Nanobody variants against a Serratia PapG chaperone-binding domain-containing protein

The target is a PapG chaperone-binding domain-containing protein from Serratia, possibly a single domain of it.

Target sequence: MPGGAQCVAPEVSQNICDIRKRLIELNHGRLRAEEINGNAATAQLTVVCTMPFTVPVMSADRSGDLYFNGGKQFRSELKINGVDIGTGLVVKTNSAGTPLTLTSTLAGYDGSVGEFQGSKIIIVSLP

Starting nanobody: EVQLVESGGGVVQPGGSLRLSCVASRIFSSSSIMAWYRQTPGNQRDWLATIIFEGYPSYADSVKGRFTVSRDNAKNTVYLQMNSLRPEDTALYYCRDNQNGYWGQGTLVTVSS

This is the structural model for those sequences.
């Protein structure tokens, strides 16, 4: 080996799948109490694989509901392409990415006042 | 402005079905979020169903499995298919543009033997 350099052949790249944005924001805006139930927000979620592949996409906790105010009533029901994110769906994609529609629909309003927010982790299962 | 007109209400026996329609006054698909509500006298409007675009419905627990919301953007129309109707479904039914905040005037559904 001239120069003492180590010759390392690169490993064949494994197919890596991920969601293009690290943070996706669903903003319901300012709502009066009577506007809360049935209010919805949408965002685009793009799934990318380095090579063409079919992967499942779902919430990490396997729940489609994001509860507010520490309760079990007032919630966001989260779906991807109309499918509950706790159930998830299988997505065919590639390096160009596949856009999906992420939706949040508010339900179970409990009469609380003030701001409400929460977060949920969405994962792409590795092949 | 957008005007929403509901139709299809009427009298039906328990266990029956009705299909409500909501036609928007403008022919275009600028509102992505449409919804159905109902109201009984002396009560606030209860949410029933929301449809985002043509394919992403959500339902209140009280109507899951019995009601189906759908949308035909070419006809600028939102539908509510109501099956297995019960007397407690008797109400004035409204559609709403939940993106822009417009209400329809309502259509009456009466479920009675």
């Amino acid at each position: 080996m001239p120069g003492g350099a180590q010759c390392v052949a690169p490993e064949v790249s494994q197919n890596i799948c991920d969601i293009r944005k690290r943070l996706i924001e669903l903003n319901h805006g300012r709502l009066r109490a009577e506007e809360i139930n049935g209010n919805a927000a949408t965002a685009q979620l793009t799934v990318v694989c380095t090579m063409p592949f079919t992967v499942p996409v779902m919430s990490a906790d396997r729940s489609g509901d994001l509860y507010f105010n520490g309760g079990k009533q007032f919630r966001s029901e989260l779906k991807i392409n109309g499918v509950d994110i706790g159930t998830g769906l299988v997505v065919k994609t590639n390096s160009a990415g596949t856009p999906l529609t992420l939706t949040s629909t508010l339900a179970g309003y409990d009469g609380s006042v003030g701001e409400f927010q929460g977060s949920k982790i969405i994962i792409v299962s590795l092949p | 402005e957008v005007q929403l007109v509901e139709s299809g209400g009427g009298v039906v026996q328990p266990g029956g079905s009705l299909r409500l329609s909501c036609v928007a006054s403008r022919i275009f698909s600028s509102s992505s979020i449409m919804a159905w509500y109902r109201q009984t006298p002396g009560n606030q409007r209860d949410w029933l169903a929301t449809i985002i675009f043509e394919g992403y419905p959500s339902y209140a627990d009280s109507v899951k499995g019995r009601f189906t919301v759908s949308r035909d953007n070419a006809k600028n129309t939102v539908y509510l298919q109501m099956n297995s109707l019960r007397p407690e479904d008797t109400a004035l039914y409204y559609c709403r543009d939940n993106q822009n905040g417009y209400w329809g005037q309502g259509t009456l559904v009466t479920v009675s033997s």

The site is mostly strand, including target residues Gly38 to Thr42, Arg75, Glu77, Lys79, Thr101, Thr103 and Thr105. Loop residues Asn37, Asn81 and Gly82 and the helical Glu35 border it. All structures and binding outcomes here are computed predictions, and none comes from an assay. Numbering is sequential along each chain, with no antibody scheme applied. Each variant makes swaps in the nanobody and is compared with the parent sequence, the best design so far.

Variant 1. For Asn98Asp, the model expects binding to fall sharply. Asn98 in CDR3 hydrogen-bonds to the backbone of target Gly38, whereas the variant has no reliable docked position. Aspartate lacks the amide donor and brings a charge that may be costly to bury here.

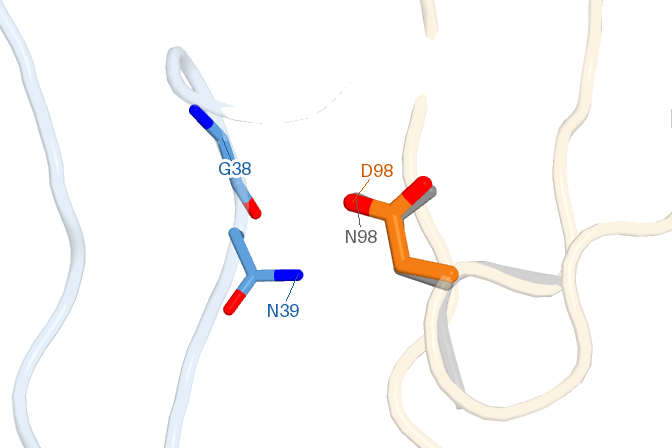
Asn98Asp overlaid on the parent's pose near target Gly38 and Asn39, with the old side chain gray, the new one orange and target residues blue. Each close-up shows one of several predicted models, with close polar atoms joined by dashes; only those that persist from model to model count as bonds in the text.

Variant 2. Predicted binding with Tyr56Asn/Pro57Ile worsens greatly. In CDR2, Tyr56 lies against target Asn81, Gly82 and Thr101, and the Pro57 backbone hydrogen-bonds to target Lys79. The variant finds no dependable placement. Losing either the broad ring or proline's rigidity could be responsible.

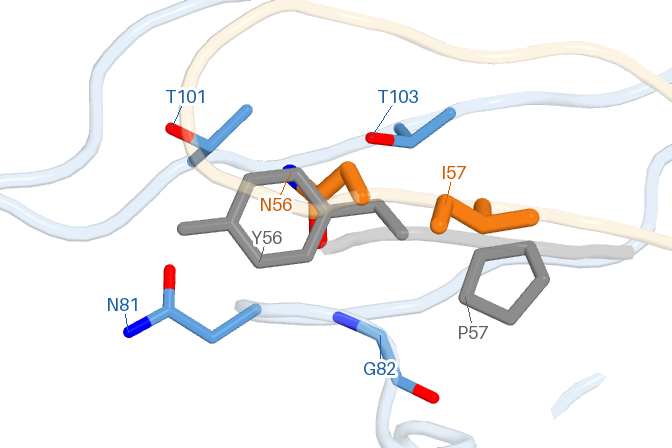
Tyr56Asn/Pro57Ile beside target Asn81, Gly82, Thr101 and Thr103.

Variant 3. The Ile33Val/Tyr56Phe variant is predicted to bind far less avidly than the parent sequence. Ile33 in CDR1 rests on target Ala40, and valine shortens it, while phenylalanine removes the Tyr56 hydroxyl. Both swaps are conservative, yet the docking becomes uncertain, leaving no contacts to explain the loss.

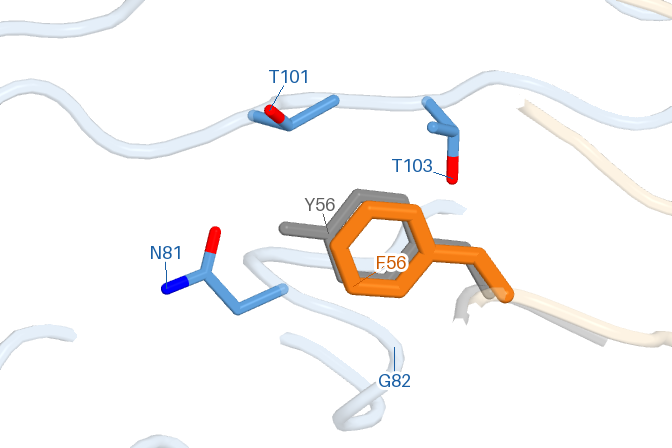
Tyr56Phe beside target Asn81, Gly82, Thr101 and Thr103.

Variant 4. The Ser58Asp variant is expected to show much weaker binding than the parent sequence. Ser58 in CDR2 sits against target Thr105 and hydrogen-bonds to it. With aspartate, the model cannot settle on a complex. A carboxylate may be unwelcome so near target Glu77, even with Lys79 close by.

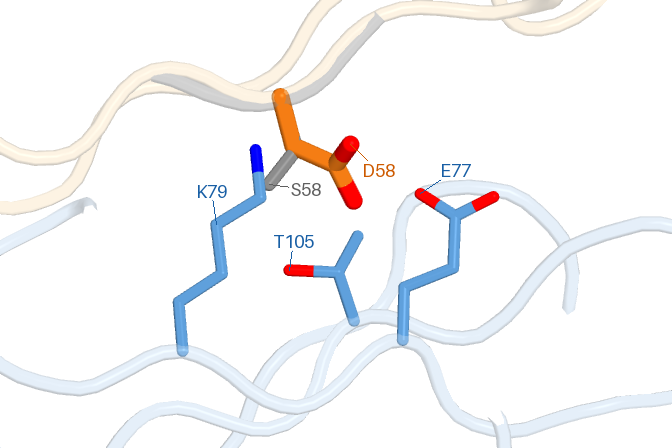
Ser58Asp overlaid on the parent's pose, with target Glu77, Lys79 and Thr105.

Variant 5. In predicted binding, the Gly101His variant is improved. Gly101 in CDR3 has no consistent target contact, and histidine only grazes target Glu35. So faint a contact hardly explains the gain, although replacing glycine might steady the loop. His101 enters the parent sequence.

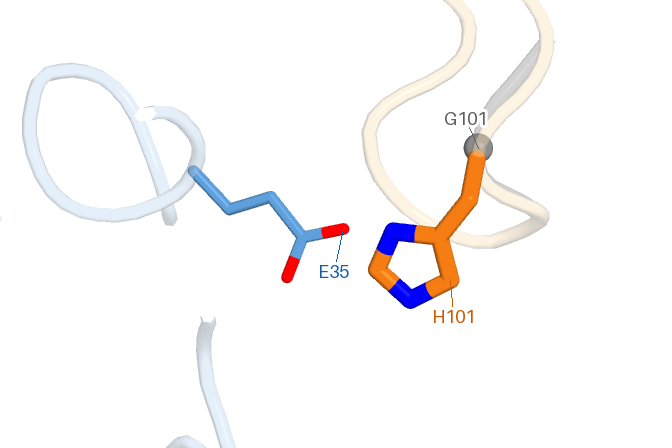
Gly101His near target Glu35.

Variant 6. For Ser58Met/Tyr59Glu, the model expects a steep fall in binding, and it finds no convincing arrangement of the two chains. Methionine replaces the small hydroxyl side chain at target Thr105 and may crowd it. Tyr59 makes no lasting target contact, but a charge there could disturb CDR2, so neither swap can be singled out.

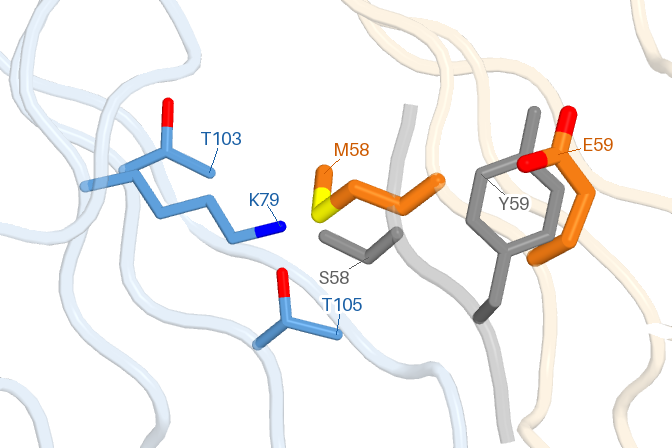
Ser58Met/Tyr59Glu with target Lys79, Thr103 and Thr105.

Variant 7. Modelled binding with Ile52Val improves greatly. Ile52 in CDR2 contacts target Ala40 and Thr103, whereas valine meets Thr42 instead. The side chain stays branched and nonpolar but loses a carbon, which may let the loop sit more comfortably against the strands. Val52 is carried forward.

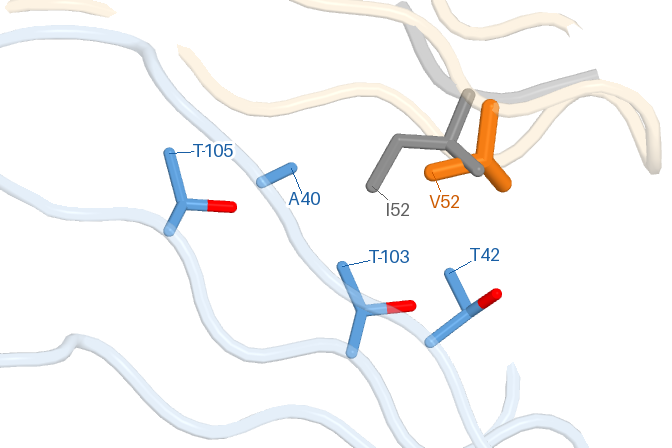
Ile52Val among target Ala40, Thr42, Thr103 and Thr105.

Variant 8. The Tyr56Lys variant is predicted to bind much less avidly than the parent sequence. The ring that covers target Asn81, Gly82 and Thr101 is gone, and no trustworthy complex emerges. Flexible lysine probably covers this patch poorly, and target Lys79 may repel it.

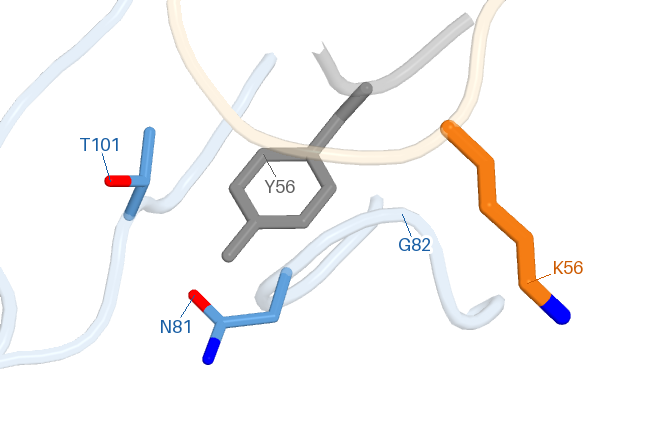
Tyr56Lys beside target Asn81, Gly82 and Thr101.

Variant 9. The Tyr56Asp variant is expected to bind on par with the parent sequence. In place of the ring contacts, aspartate forms a salt bridge with target Lys79, hydrogen-bonds to Thr103 and lies against Gly82 and Thr103. Nanobody Phe53 takes over target Asn81 and Thr101, Val52 moves from target Thr42 to Thr103, and Ser58 loses its hydrogen bond. These gains and losses appear to cancel, and Tyr56 stays.

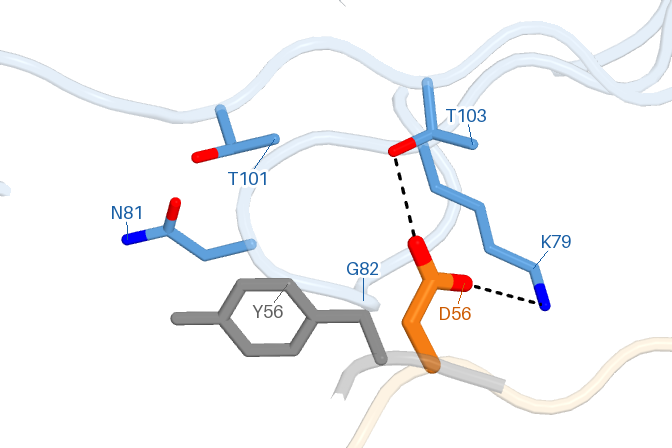
Tyr56Asp with target Lys79, Asn81, Gly82, Thr101 and Thr103.

Variant 10. In predicted binding, the Tyr56Arg/Ser58Asp variant is severely impaired. It gives up both the tyrosine ring and the serine at target Thr105, and its placement is unreliable. Ser58Asp fares badly alone on an earlier parent and may suffice here, although arginine could also repel target Lys79.

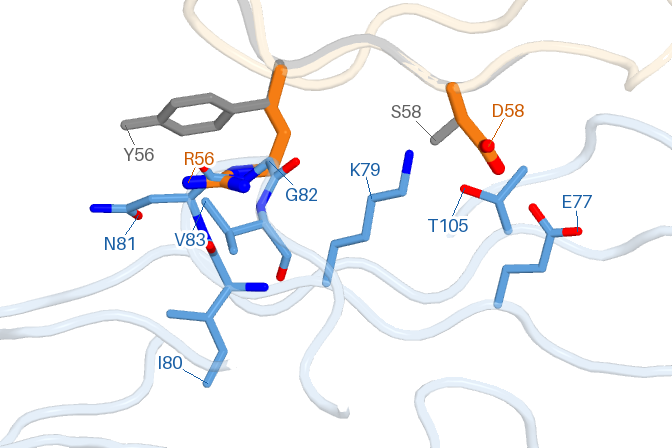
Tyr56Arg/Ser58Asp overlaid on the parent's pose, with target Glu77, Lys79 to Val83, and Thr105.

Variant 11. For Glu54Asp/Tyr56Leu, the model expects binding to drop a long way. Glu54 in CDR2 only brushes target Thr101, while Tyr56 lies firmly against it, Asn81 and Gly82. No credible docking remains. Leucine, with neither a flat ring nor a charge to pair with target Lys79, is the likelier cause, but it is not isolated.

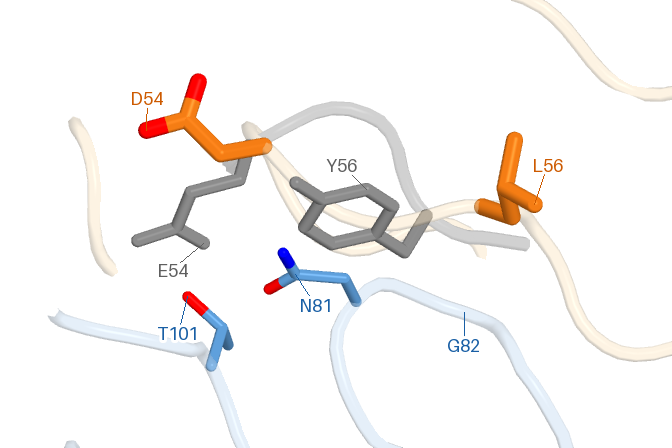
Glu54Asp/Tyr56Leu beside target Asn81, Gly82 and Thr101.

Variant 12. Computed binding with Tyr56Thr worsens markedly. Close ring packing gives way to glancing contact with target Asn81, Gly82 and Thr103. Threonine seems too short to cover the patch and cannot compensate with a salt bridge as aspartate does.

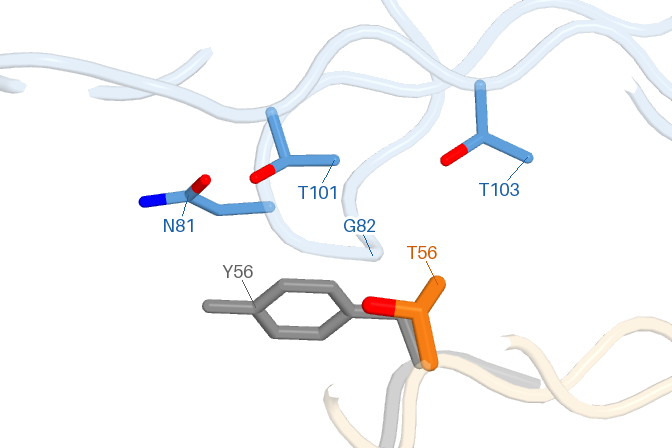
Tyr56Thr beside target Asn81, Gly82, Thr101 and Thr103.

Variant 13. The Glu54Asn/Asn98Leu variant is predicted to bind less avidly than the parent sequence. Asn54 turns a faint contact with target Thr101 into a hydrogen bond. Asn98 by now only skims target Gly38 and Asn39, and leucine does the same. These contacts do not account for the decline.

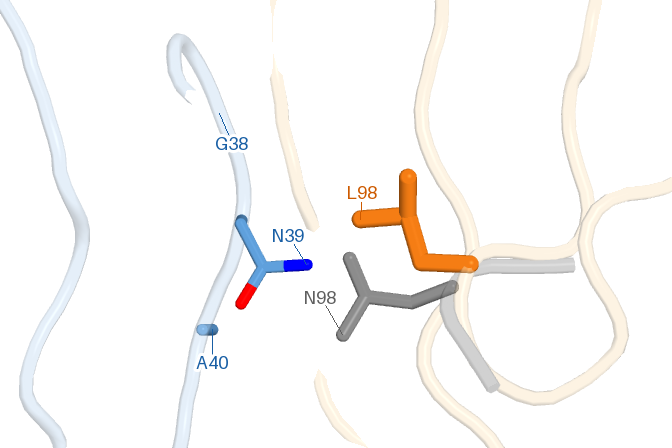
Asn98Leu near target Gly38, Asn39 and Ala40.

Variant 14. The Ile33Phe/Tyr56Phe variant is expected to bind about as well as the parent sequence. Phe33 keeps target Ala40 and adds Asn39, while Phe56 retains the tyrosine's partners, suggesting that the hydroxyl is dispensable in this setting. Nanobody Arg96 trades its salt bridge with target Glu35 for a hydrogen bond to that residue's backbone. Neither swap is kept.

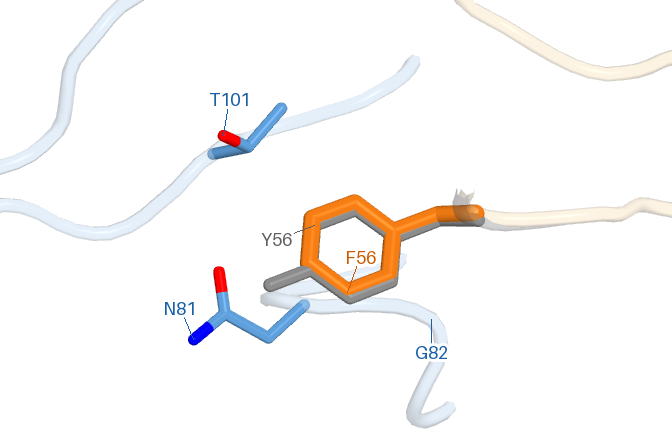
Tyr56Phe against target Asn81, Gly82 and Thr101.

Variant 15. In predicted binding, the Asn98Ile/Gln99Val variant is improved. Ile98 settles against target Asn39, where asparagine only skims the surface. Position 99 has no regular target contact before or after. Isoleucine's branching may fit better than leucine's, but valine could also help by shaping CDR3, so the credit belongs to the pair. Both enter the parent sequence.

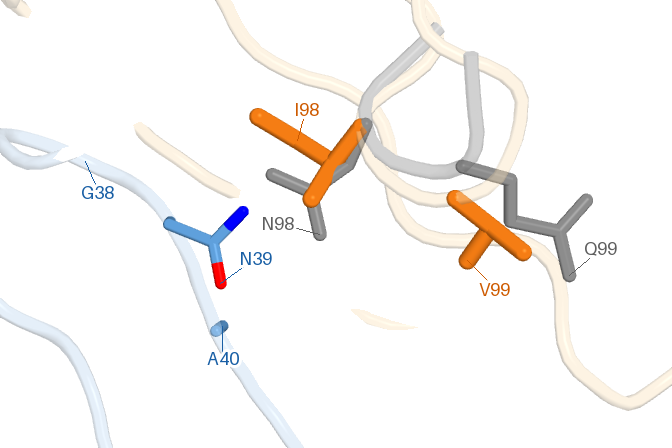
Asn98Ile/Gln99Val near target Gly38, Asn39 and Ala40.

Variant 16. For Thr50Leu, the model expects binding to fall heavily. Thr50 in CDR2 hydrogen-bonds to the backbone of target Gly38, while leucine leans on Thr105 instead. Nanobody Ser58 loses its hold on Thr105, and framework Trp47 loses target Asn37. Ile33 gains target Ala41 and Thr42, and Tyr56 gains a hydrogen bond to target Asn81, apparently without compensating. The bulkier side chain probably both removes an anchor and displaces its neighbors.

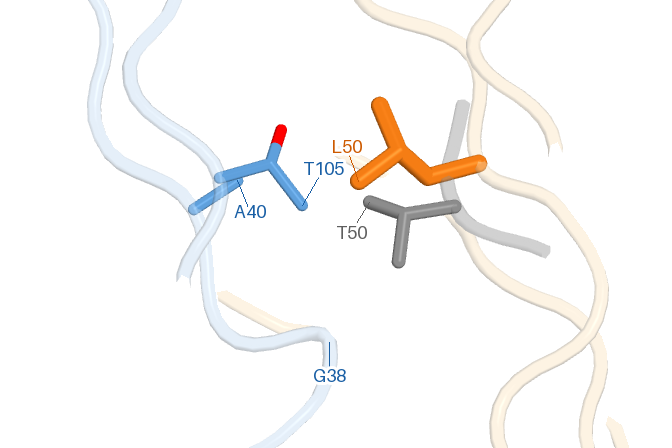
Thr50Leu among target Gly38, Ala40 and Thr105.

Variant 17. Predicted binding with Ile33Tyr worsens greatly. Tyrosine keeps target Ala40 and adds packing and a hydrogen bond at Thr42. Tyr56 also gains a hydrogen bond to target Asn81, while Arg96 loses its packing against target Glu35. The contacts do not readily explain so large a loss. Since phenylalanine is tolerated in variant 14, the hydroxyl may pull the nanobody into a poorer position.

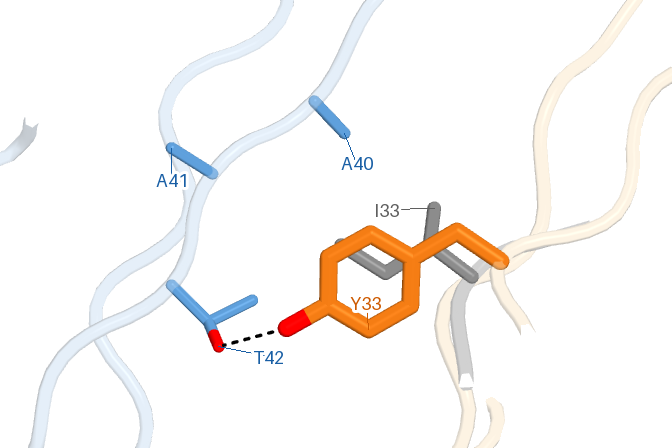
Ile33Tyr beside target Ala40, Ala41 and Thr42.

Variant 18. The Ser58Thr variant is predicted to bind about as avidly as the parent sequence. Threonine stays against target Thr105 but drops the hydrogen bond, so small size and neutrality may matter more than that bond. Ser58 stays.

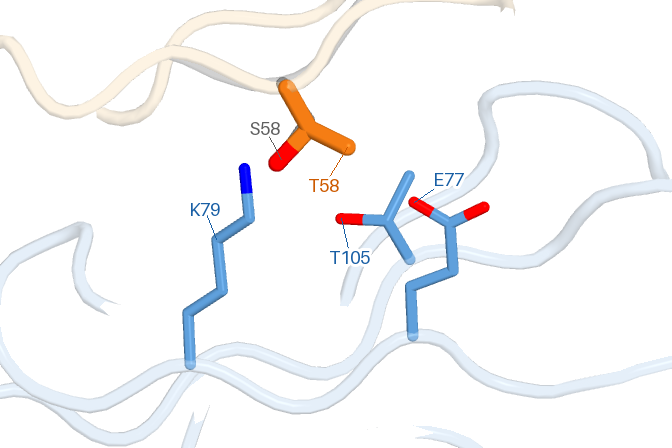
Ser58Thr with target Glu77, Lys79 and Thr105.

The best design carries Ile52Val/Asn98Ile/Gln99Val/Gly101His. It is predicted to bind far better than the starting nanobody, with a confidently modelled interface.

Final nanobody: EVQLVESGGGVVQPGGSLRLSCVASRIFSSSSIMAWYRQTPGNQRDWLATIVFEGYPSYADSVKGRFTVSRDNAKNTVYLQMNSLRPEDTALYYCRDIVNHYWGQGTLVTVSS

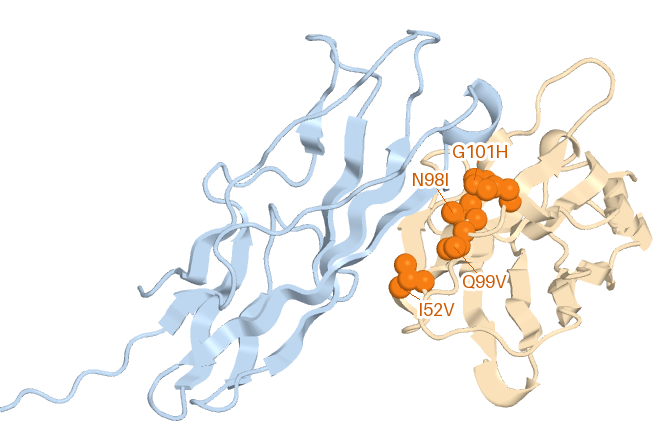
The final complex, with the target pale blue, the nanobody pale orange and side chains that differ from the start as orange spheres.

The predictions favor a binder that meets the target's Asn37 to Thr42 stretch with backbone hydrogen bonds and compact nonpolar side chains. Nanobody Thr50 bonds to the Gly38 backbone and framework Tyr37 to the Asn37 backbone. Ile33 covers target Ala40, Val52 meets Thr42, and Ile98, introduced with Val99, meets Asn39. Trp47 spans target Asn37, Gly38 and Thr105, and Arg96 lies against Glu35, with His101 favored nearby. Tyr37, Trp47 and Arg96 are never varied, so their preferences are unknown. The same goes for Asp61, which ends near the like-charged target Glu77 without its initial salt bridge to Arg75.

At position 56, the predictions favor an aromatic ring over target Asn81, Gly82 and Thr101, with aspartate paired to Lys79 as a comparable alternative. Position 58 suits serine or threonine. They disfavor lysine or threonine at 56, aspartate at 58 or 98, leucine at 50 and tyrosine at 33. On this surface, fit appears to matter more than added contacts, since the clearest predicted gain comes from shortening one side chain.